The target was the insertion element IS150 protein InsJ-like helix-turn-helix domain-containing protein from Penicillium, and the sequence shown may be one domain of it.

Target sequence: MARNAVDIKARIIVLALKANGSSQAEIIELTGLSKSTIKRICARAVRQGFDPEKRPIEISDSHLVEGTSADEASPKKQQNPVEPKPEHDSE

Starting design, an antibody Fv with a heavy-chain and a light-chain variable domain: VH: EVQLQQSGTVLARPGTSVKMSCKASGYTLTSYGIHWVKQRPGQGLEWIGSIYIGWDGANYKQKFKGKAKLTAVTSASTAYMEVNSLTNEDSAVYYCTRRLGDIPAAYWGQGTLVTVSA VL: DIQMTQTTSSLSASLGDRVTIGCRASQDIKNSLNWYQQKPDGAVRLLIYYTSNLHSGVPSRFSGSGSGTHFSLTISNLEQEDIGTYFCHQSYTIVETFGSGTKLEIK

The predicted pose of the binder on its target:
């Protein structure tokens, strides 16, 4: 299960190809990603401010977040203990 | 030469919905955004939201979230806006616009007049 | 959302005059300020983009200036065709904003 495992370089390639007019089939072939993964990457980028019409194409870190970005050496401290989300579980 | 052709005048009753269209011609199907703008009689221009043809994401001004829904059909080069739960406050001319590269709202449709009355 | 303020709601001037229309943003928008003209029949066109760039086909008597939070549109040698309402617009943020407009009448 490759959740959050899509390489950031692959995500950049998806955005650039689609913004340049590549078909979904071409993007699938070139990246090996599923249709649903490509759609999710693109929709999230637009919601985070990616502008597909910008030239030169401009991609920022916020455009590349895919569900969770917690995997970069981020601070393991912050609001830790009160990480109050007791796994929504029991209510 | 880019042209934006909008659907015709709508006469609607309160509580119903309207779906209007904006068809783009004169350009290829690439990464093009369509923005929507509202103007009530005698009032200024108010940005509603934007959608990119071929993409699943849309952006909205807060007051229009849940009120307006932007969609598009890529093969027809057509963007749509649906406004639900109509009230008199929704009586307006609605424009669609398109950027030219980095140039904001370089092209404007002719507007769609929506009149909401009992 | 960024608020765009045009404190002058209407302006009356004579043919040949120079007029200046101001626009203020509630926060720094750099140079992402654009100007649009709406004719009395409702047609809207772009005049100036990114503060000072004249759009293709727009007469050179239109000019824009400013930066940050204070911007202006200047129309030199007013002509009858300049009647209409002028809107500033910020495109700095994803949610865009128009000013309330300044109506220009020729007396």
């Amino acid at each position: 299960m490759a959740r959050n495992a899509v390489d950031i370089k692959a995500r950049i390639i998806v955005l650039a190809l689609k913004a340049n007019g590549s078909s979904q089939a071409e993007i699938i072939e070139l990246t090996g990603l599923s249709k649903s993964t490509i759609k999710r990457i693109c929709a999230r980028a637009v919601r985070q401010g990616f502008d597909p019409e910008k030239r030169p194409i401009e991609i920022s870190d916020s455009h590349l977040v895919e569900g969770t970005s917690a995997d970069e050496a981020s601070p393991k401290k912050q609001q830790n203990p009160v990480e109050p989300k007791p796994e929504h579980d029991s209510e | 030469e880019v042209q934006l052709q909008q659907s015709g005048t709508v006469l609607a009753r309160p509580g119903t919905s309207v779906k209007m269209s904006c068809k783009a011609s004169g350009y290829t199907l690439t990464s093009y955004g369509i923005h929507w703008v509202k103007q009530r009689p005698g009032q200024g221009l108010e940005w509603i939201g934007s959608i990119y043809i071929g993409w699943d994401g849309a952006n909205y001004k807060q007051k229009f979230k849940g009120k307006a829904k932007l969609t598009a059909v890529t093969s027809a080069s057509t963007a749509y806006m649906e406004v639900n739960s109509l009230t008199n406050e929704d009586s307006a001319v609605y424009y669609c616009t398109r950027r030219l590269g980095d140039i904001p709202a370089a092209y404007w449709g002719q507007g769609t007049l929506v009149t909401v009355s009992a | 959302d960024i608020q765009m303020t045009q404190t002058t709601s209407s302006l009356s001037a004579s043919l040949g005059d120079r007029v200046t229309i101001g626009c203020r943003a509630s926060q720094d928008i750099k140079n992402s300020l654009n100007w649009y003209q709406q004719k009395p029949d409702g047609a809207v066109r772009l005049l100036i983009y990114y503060t000072s760039n004249l759009h293709s086909g727009v007469p050179s008597r239109f000019s824009g200036s400013g930066s940050g939070t204070h911007f202006s549109l200047t129309i030199s040698n007013l002509e009858q065709e300049d009647i209409g309402t002028y809107f500033c617009h910020q495109s700095y943020t994803i949610v865009e904003t128009f000013g309330s407009g300044t109506k220009l009448e020729i007396k």

Every structure and every effect on binding described here was computed, and none was measured.

The first step tested the mutation R99Q, with residues numbered sequentially along each chain. Heavy-chain Arg99 sat in CDR-H3, where its positive charge formed salt bridges with target Asp51 and Glu53. Affinity after R99Q was predicted to stand below that of the starting design, which therefore remained the template. The model gave no reliable placement for the mutant, so the contacts of Gln99 could not be read. A likely reason is charge: glutamine is polar but neutral, and cannot form a salt bridge with either acid.

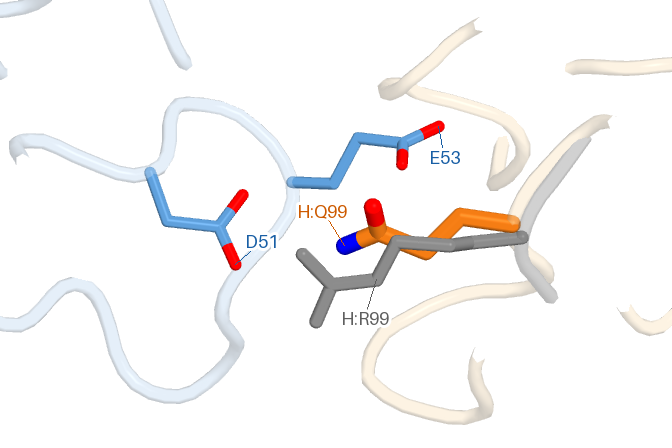
Heavy-chain R99Q laid onto the earlier design's pose, with the old side chain in gray, the new one in orange and target Asp51 and Glu53 in blue. Throughout, dashed lines are the polar contacts of just the one model drawn; the text counts only contacts that most of the models share.

The next step took the same template and introduced G57N in CDR-H2 of the heavy chain. Gly57 had no side chain to offer and only grazed target Ala43 and Val46. Following G57N, the complex with the target was predicted to be less stable, and the template was kept. No trustworthy pose emerged for Asn57. The probable difficulty was that asparagine brought a larger, polar side chain to a place bordered by the nonpolar side chains of alanine and valine.

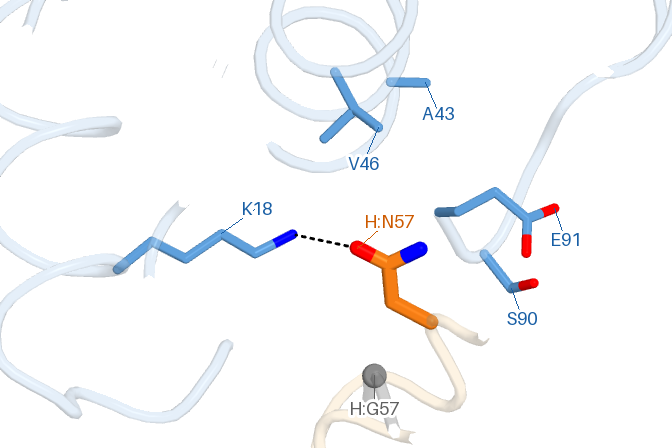
Close-up of heavy-chain G57N with target Lys18, Ala43, Val46, Ser90 and Glu91.

W55Q came next, also in heavy-chain CDR-H2. Trp55 had the broadest contact in the interface, lying against target Leu15, Lys18, Ala19, Cys42, Val46, Phe50 and Pro52. The W55Q form of the binder was predicted to grip the target less tightly, so the template did not change. The mutant's position could not be modelled with confidence, and its contacts are unknown. Glutamine is smaller than tryptophan and has no aromatic ring, so it probably could not replace so wide a nonpolar contact.

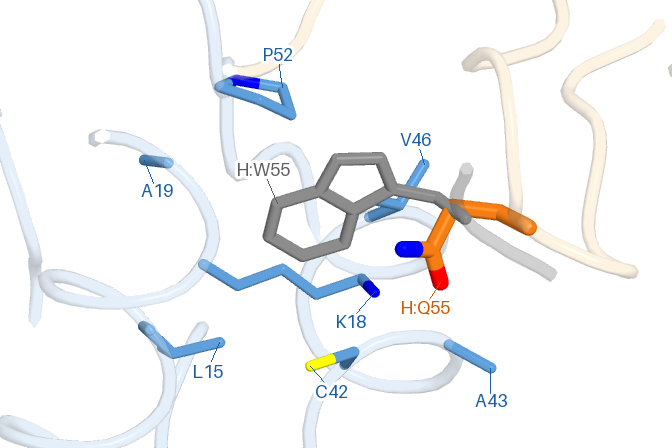
Heavy-chain W55Q laid onto the earlier design's pose, with target Leu15, Lys18, Ala19, Cys42, Ala43, Val46 and Pro52.

The following step made the mutation L100D in CDR-H3, beside Arg99. Heavy-chain Leu100 had no lasting contact with the target. The call for L100D was that predicted binding was up, and the mutant became the template. Asp100 did not touch the target steadily either. The pose shifted, however: heavy-chain Arg99 now also lay against target Glu53, while heavy-chain Asp102 lost its salt bridge with target Lys54. These changes point in opposite directions, and the contacts do not explain the gain.

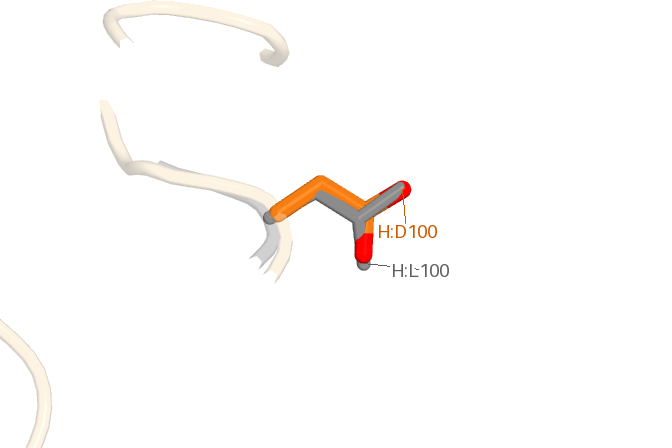
Heavy-chain L100D, with the old binder laid onto the new pose and no target residue close enough to be drawn.

With Asp100 in place, W55L was tried. Heavy-chain Trp55 still covered target Leu15, Lys18, Ala19, Cys42, Val46, Phe50 and Pro52. Affinity after W55L was predicted to stand far below that of the template, which was retained. The pose of the leucine form was too uncertain to interpret. Leucine is nonpolar, so loss of greasy character alone would not account for the result; the smaller size and missing aromatic ring probably mattered.

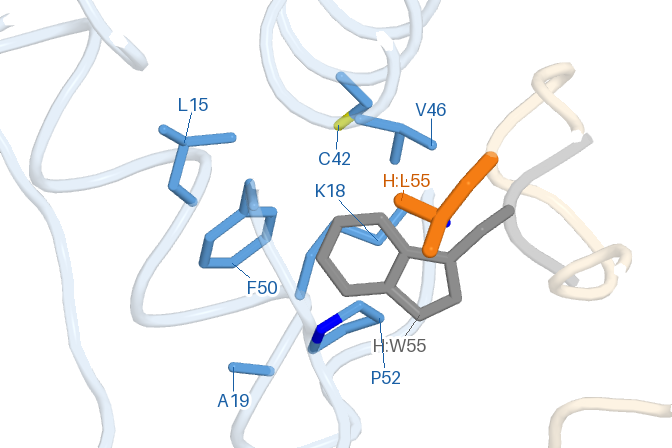
Close-up of heavy-chain W55L with target Leu15, Lys18, Ala19, Cys42, Val46, Phe50 and Pro52.

Position 57 was then revisited with G57A. In the template, heavy-chain Gly57 still made only slight contact with target Ala43 and Val46. Following G57A, the complex with the target was predicted to be far more stable, and the mutation was carried forward alongside L100D. The pose moved, and Ala57 now rested firmly against both Ala43 and Val46. The added methyl group is small and nonpolar, which probably suited these two neighbors.

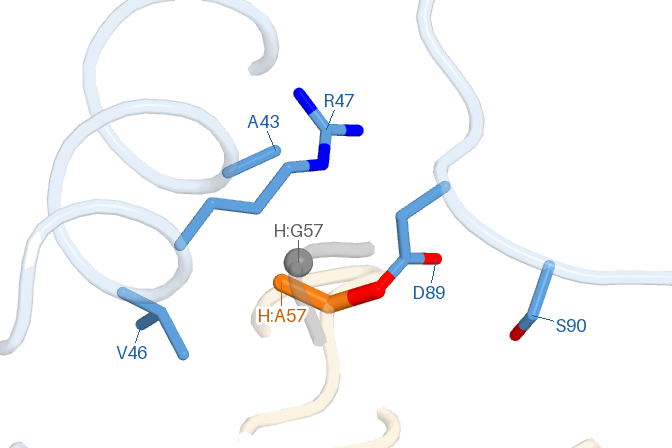
Close-up of heavy-chain G57A with target Ala43, Val46, Arg47, Asp89 and Ser90.

The adjacent residue was changed in the next step, A58V. Heavy-chain Ala58, in CDR-H2, lightly touched target Val46 and Arg47. The A58V form of the binder was predicted to grip the target less tightly, and the template stayed as it was. Val58 kept only a slight contact with Arg47, and the pose shifted. Heavy-chain Tyr52 gained a hydrogen bond to target Glu53, Arg99 a salt bridge with Asp51, and Asp102 a contact with Arg55. In exchange, heavy-chain His35 lost its hydrogen bond to Glu53, Tyr52 its contact with Val46, and Ala57 its contact with Ala43. Perhaps the bulkier valine disturbed the fit around Ala57, though the mixture of gains and losses leaves this uncertain.

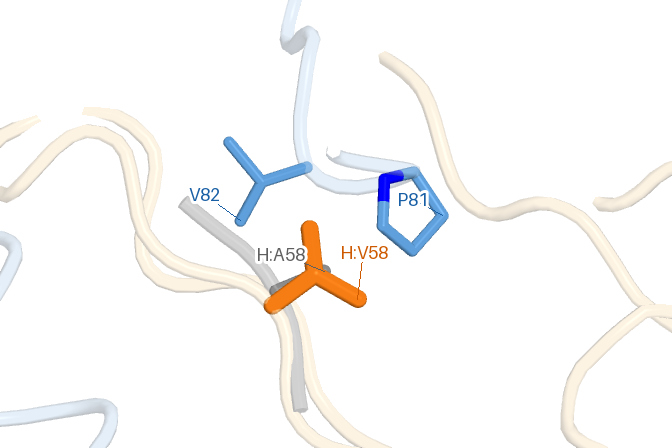
Heavy-chain A58V, with the old binder laid onto the new pose and target Pro81 and Val82 drawn.

R99S returned to CDR-H3. In this template, heavy-chain Arg99 both lay against target Glu53 and formed a salt bridge with it. The call for R99S was that predicted binding was far down, so the mutation was not kept. No dependable pose was obtained for Ser99. Serine is short and uncharged, and most likely could supply neither the reach nor the charge of arginine.

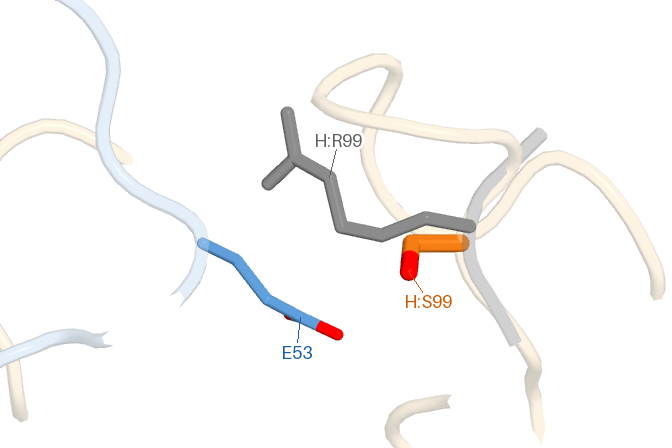
Heavy-chain R99S laid onto the earlier design's pose, with target Glu53.

R99E was tested at the same position and on the same template, where heavy-chain Arg99 held target Glu53 through close contact and a salt bridge. Affinity after R99E was predicted to stand far below that of the template, which was left unchanged. The model could not place the mutant reliably. Here the charge was reversed, and Glu99 would be expected to repel the target's own glutamate.

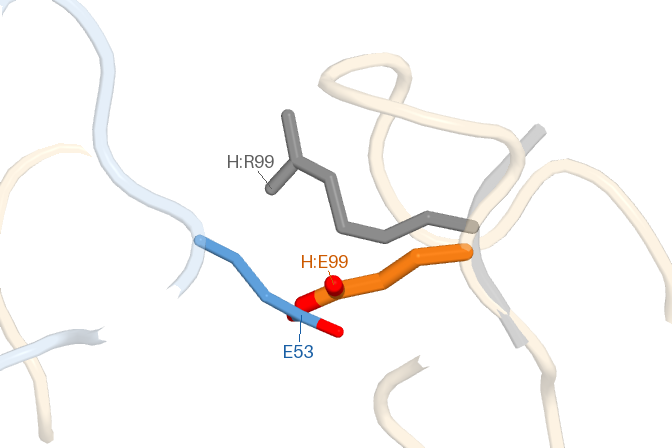
Heavy-chain R99E laid onto the earlier design's pose, with target Glu53.

The next step, G54D, moved to the part of heavy-chain CDR-H2 facing target Lys18. The backbone of Gly54 made a hydrogen bond to that lysine. Following G54D, the complex with the target was predicted to be more stable, and Asp54 joined Asp100 and Ala57 in the template. The backbone hydrogen bond remained, and the new side chain added a salt bridge with Lys18. The pose also shifted, bringing heavy-chain Asp102 against target Arg55. Pairing a negative side chain with a positive lysine is the likeliest source of the improvement.

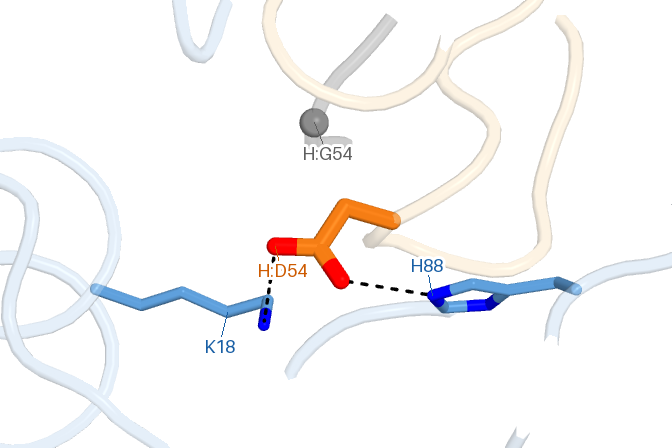
Close-up of heavy-chain G54D with target Lys18 and His88.

R99S was then repeated in the template that now carried Asp54. Heavy-chain Arg99 still lay against target Glu53 and formed a salt bridge with it. The R99S form of the binder was predicted to grip the target far less tightly, and Arg99 was retained. Once more, Ser99 had no pose firm enough to read. The new salt bridge at position 54 apparently did not make up for losing the positive charge at position 99.

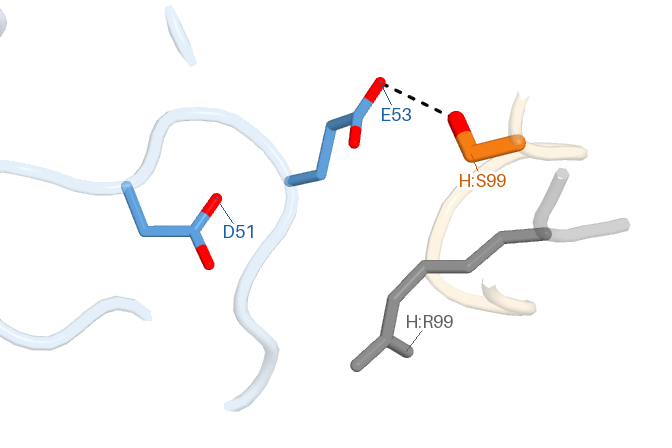
Close-up of heavy-chain R99S with target Asp51 and Glu53.

D54W replaced the recently introduced aspartate. Heavy-chain Asp54 was bound to target Lys18 by a backbone hydrogen bond and a side-chain salt bridge. The call for D54W was that predicted binding was far down, and the template kept its aspartate. Trp54 preserved the backbone hydrogen bond but not the salt bridge, and the pose shifted. Tryptophan has no charge to pair with the lysine, which probably accounts for at least part of the loss.

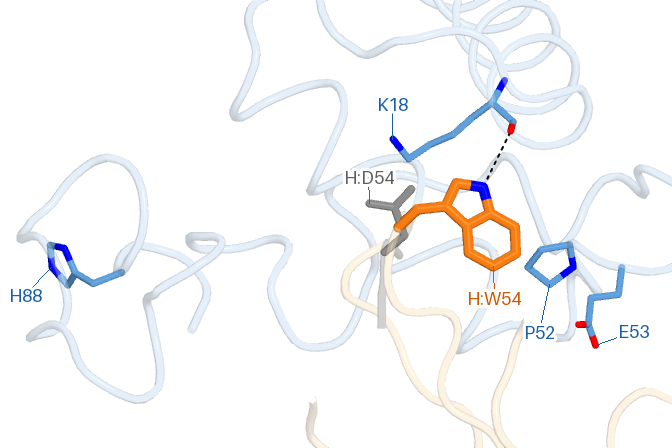
Close-up of heavy-chain D54W with target Lys18, Pro52, Glu53 and His88.

Attention passed to the light chain with V95L in CDR-L3. Light-chain Val95 made no lasting contact with the target. Affinity after V95L was predicted to stand about level with that of the template, and the mutation was not adopted. Leu95 had no steady contact either, although the pose shifted. Exchanging one nonpolar side chain for another away from the target would be expected to matter little.

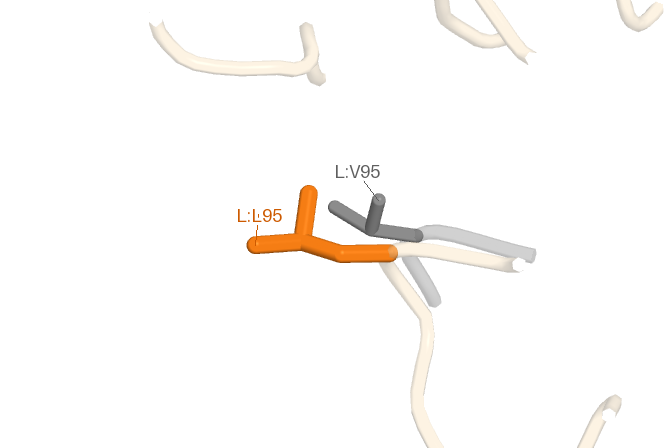
Close-up of light-chain V95L, with no target residue close enough to be drawn.

T93N lay two positions earlier in the same loop. Light-chain Thr93 was likewise without a lasting target contact. Following T93N, the complex with the target was predicted to be about equally stable, and the template was unchanged. The pose moved, but Asn93 still did not engage the target steadily, in keeping with the small effect.

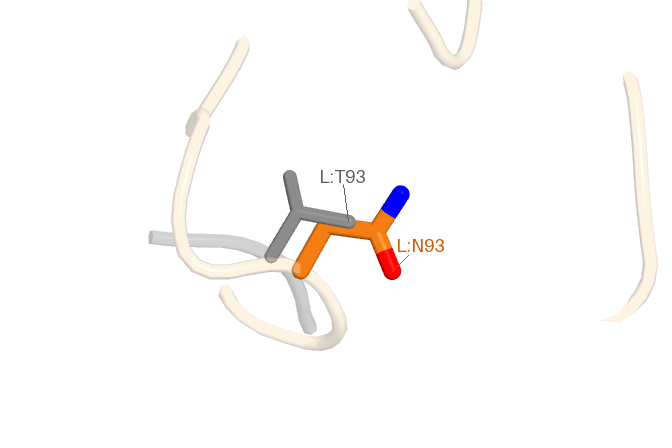
Close-up of light-chain T93N, with no target residue close enough to be drawn.

R99H placed a different ring-bearing side chain at the CDR-H3 position. Heavy-chain Arg99 again began with both close contact and a salt bridge to target Glu53. The R99H form of the binder was predicted to grip the target less tightly, so arginine was kept. His99 still lay against Glu53, but the salt bridge was gone and the pose had shifted. Histidine is often neutral near physiological pH, so weaker charge pairing is a reasonable explanation.

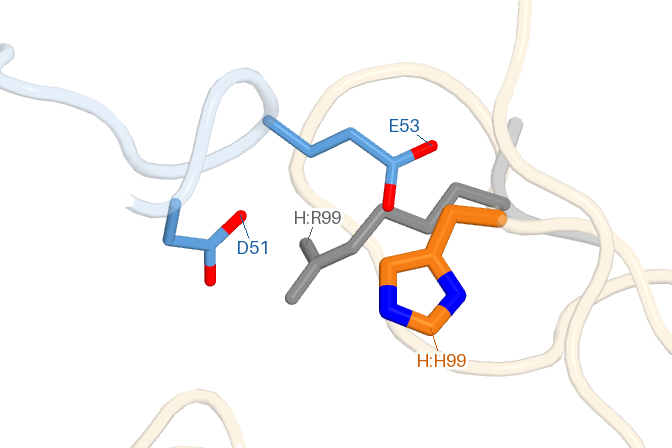
Close-up of heavy-chain R99H with target Asp51 and Glu53.

N59A removed a polar side chain from heavy-chain CDR-H2. The side chain of Asn59 made a hydrogen bond to the backbone of target Val46. The call for N59A was that predicted binding was roughly flat, and asparagine stayed in the template. Ala59 made no steady contact with the target, and the pose shifted. The lost hydrogen bond had evidently contributed little to the predicted affinity.

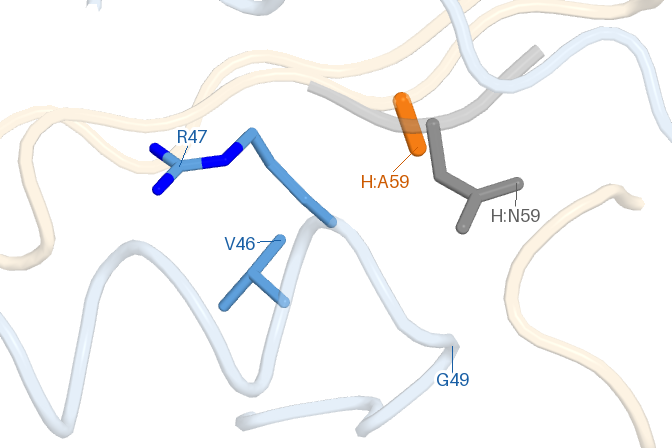
Close-up of heavy-chain N59A with target Val46, Arg47 and Gly49.

The overall best was therefore the design reached with G54D, which carried L100D + G57A + G54D on the heavy chain and an unchanged light chain. It was predicted to bind far better than the starting design.

Final design: VH: EVQLQQSGTVLARPGTSVKMSCKASGYTLTSYGIHWVKQRPGQGLEWIGSIYIDWDAANYKQKFKGKAKLTAVTSASTAYMEVNSLTNEDSAVYYCTRRDGDIPAAYWGQGTLVTVSA VL: DIQMTQTTSSLSASLGDRVTIGCRASQDIKNSLNWYQQKPDGAVRLLIYYTSNLHSGVPSRFSGSGSGTHFSLTISNLEQEDIGTYFCHQSYTIVETFGSGTKLEIK

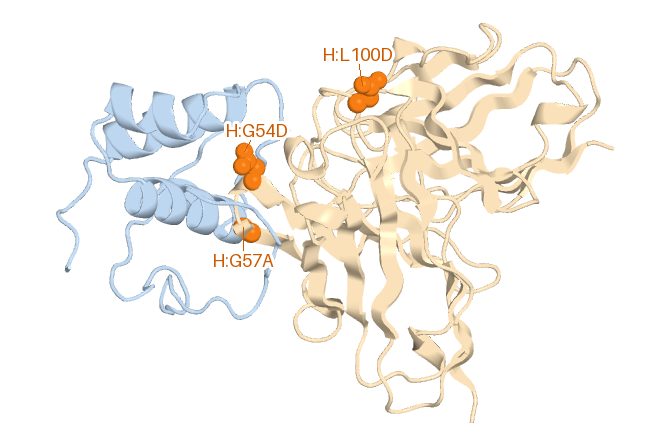
The whole final complex, with the target in pale blue, the binder in pale orange and the side chains that differ from the start as orange spheres.

For this target, the predictions favor a heavy-chain-led interface with a few well-matched contacts. Position 55 calls for a large aromatic side chain: tryptophan covers the mostly nonpolar surface formed by target Leu15, Lys18, Ala19, Cys42, Val46, Phe50 and Pro52, and neither glutamine nor leucine sufficed. Position 99 calls for arginine to pair with the acidic Glu53, with Asp51 nearby. Neutral glutamine and serine, acidic glutamate, and histidine were all predicted to be worse.

Position 54 favors aspartate, whose negative charge suits target Lys18; glycine was weaker and tryptophan much weaker. Position 57 favors a small nonpolar residue against Ala43 and Val46, with alanine ahead of glycine and asparagine a poor choice. At neighboring position 58, alanine is preferable to the larger valine. Aspartate at position 100 also helped, but only leucine was compared with it and the contacts give no clear reason, so that lesson should be held loosely.

Asn59 of the heavy chain and Thr93 and Val95 of the light chain tolerated the single changes tried, which makes them less promising places to seek large gains. The main things to avoid are losing the positive charge at 99, shrinking the aromatic surface at 55, and adding bulk or polarity where CDR-H2 meets Ala43 and Val46.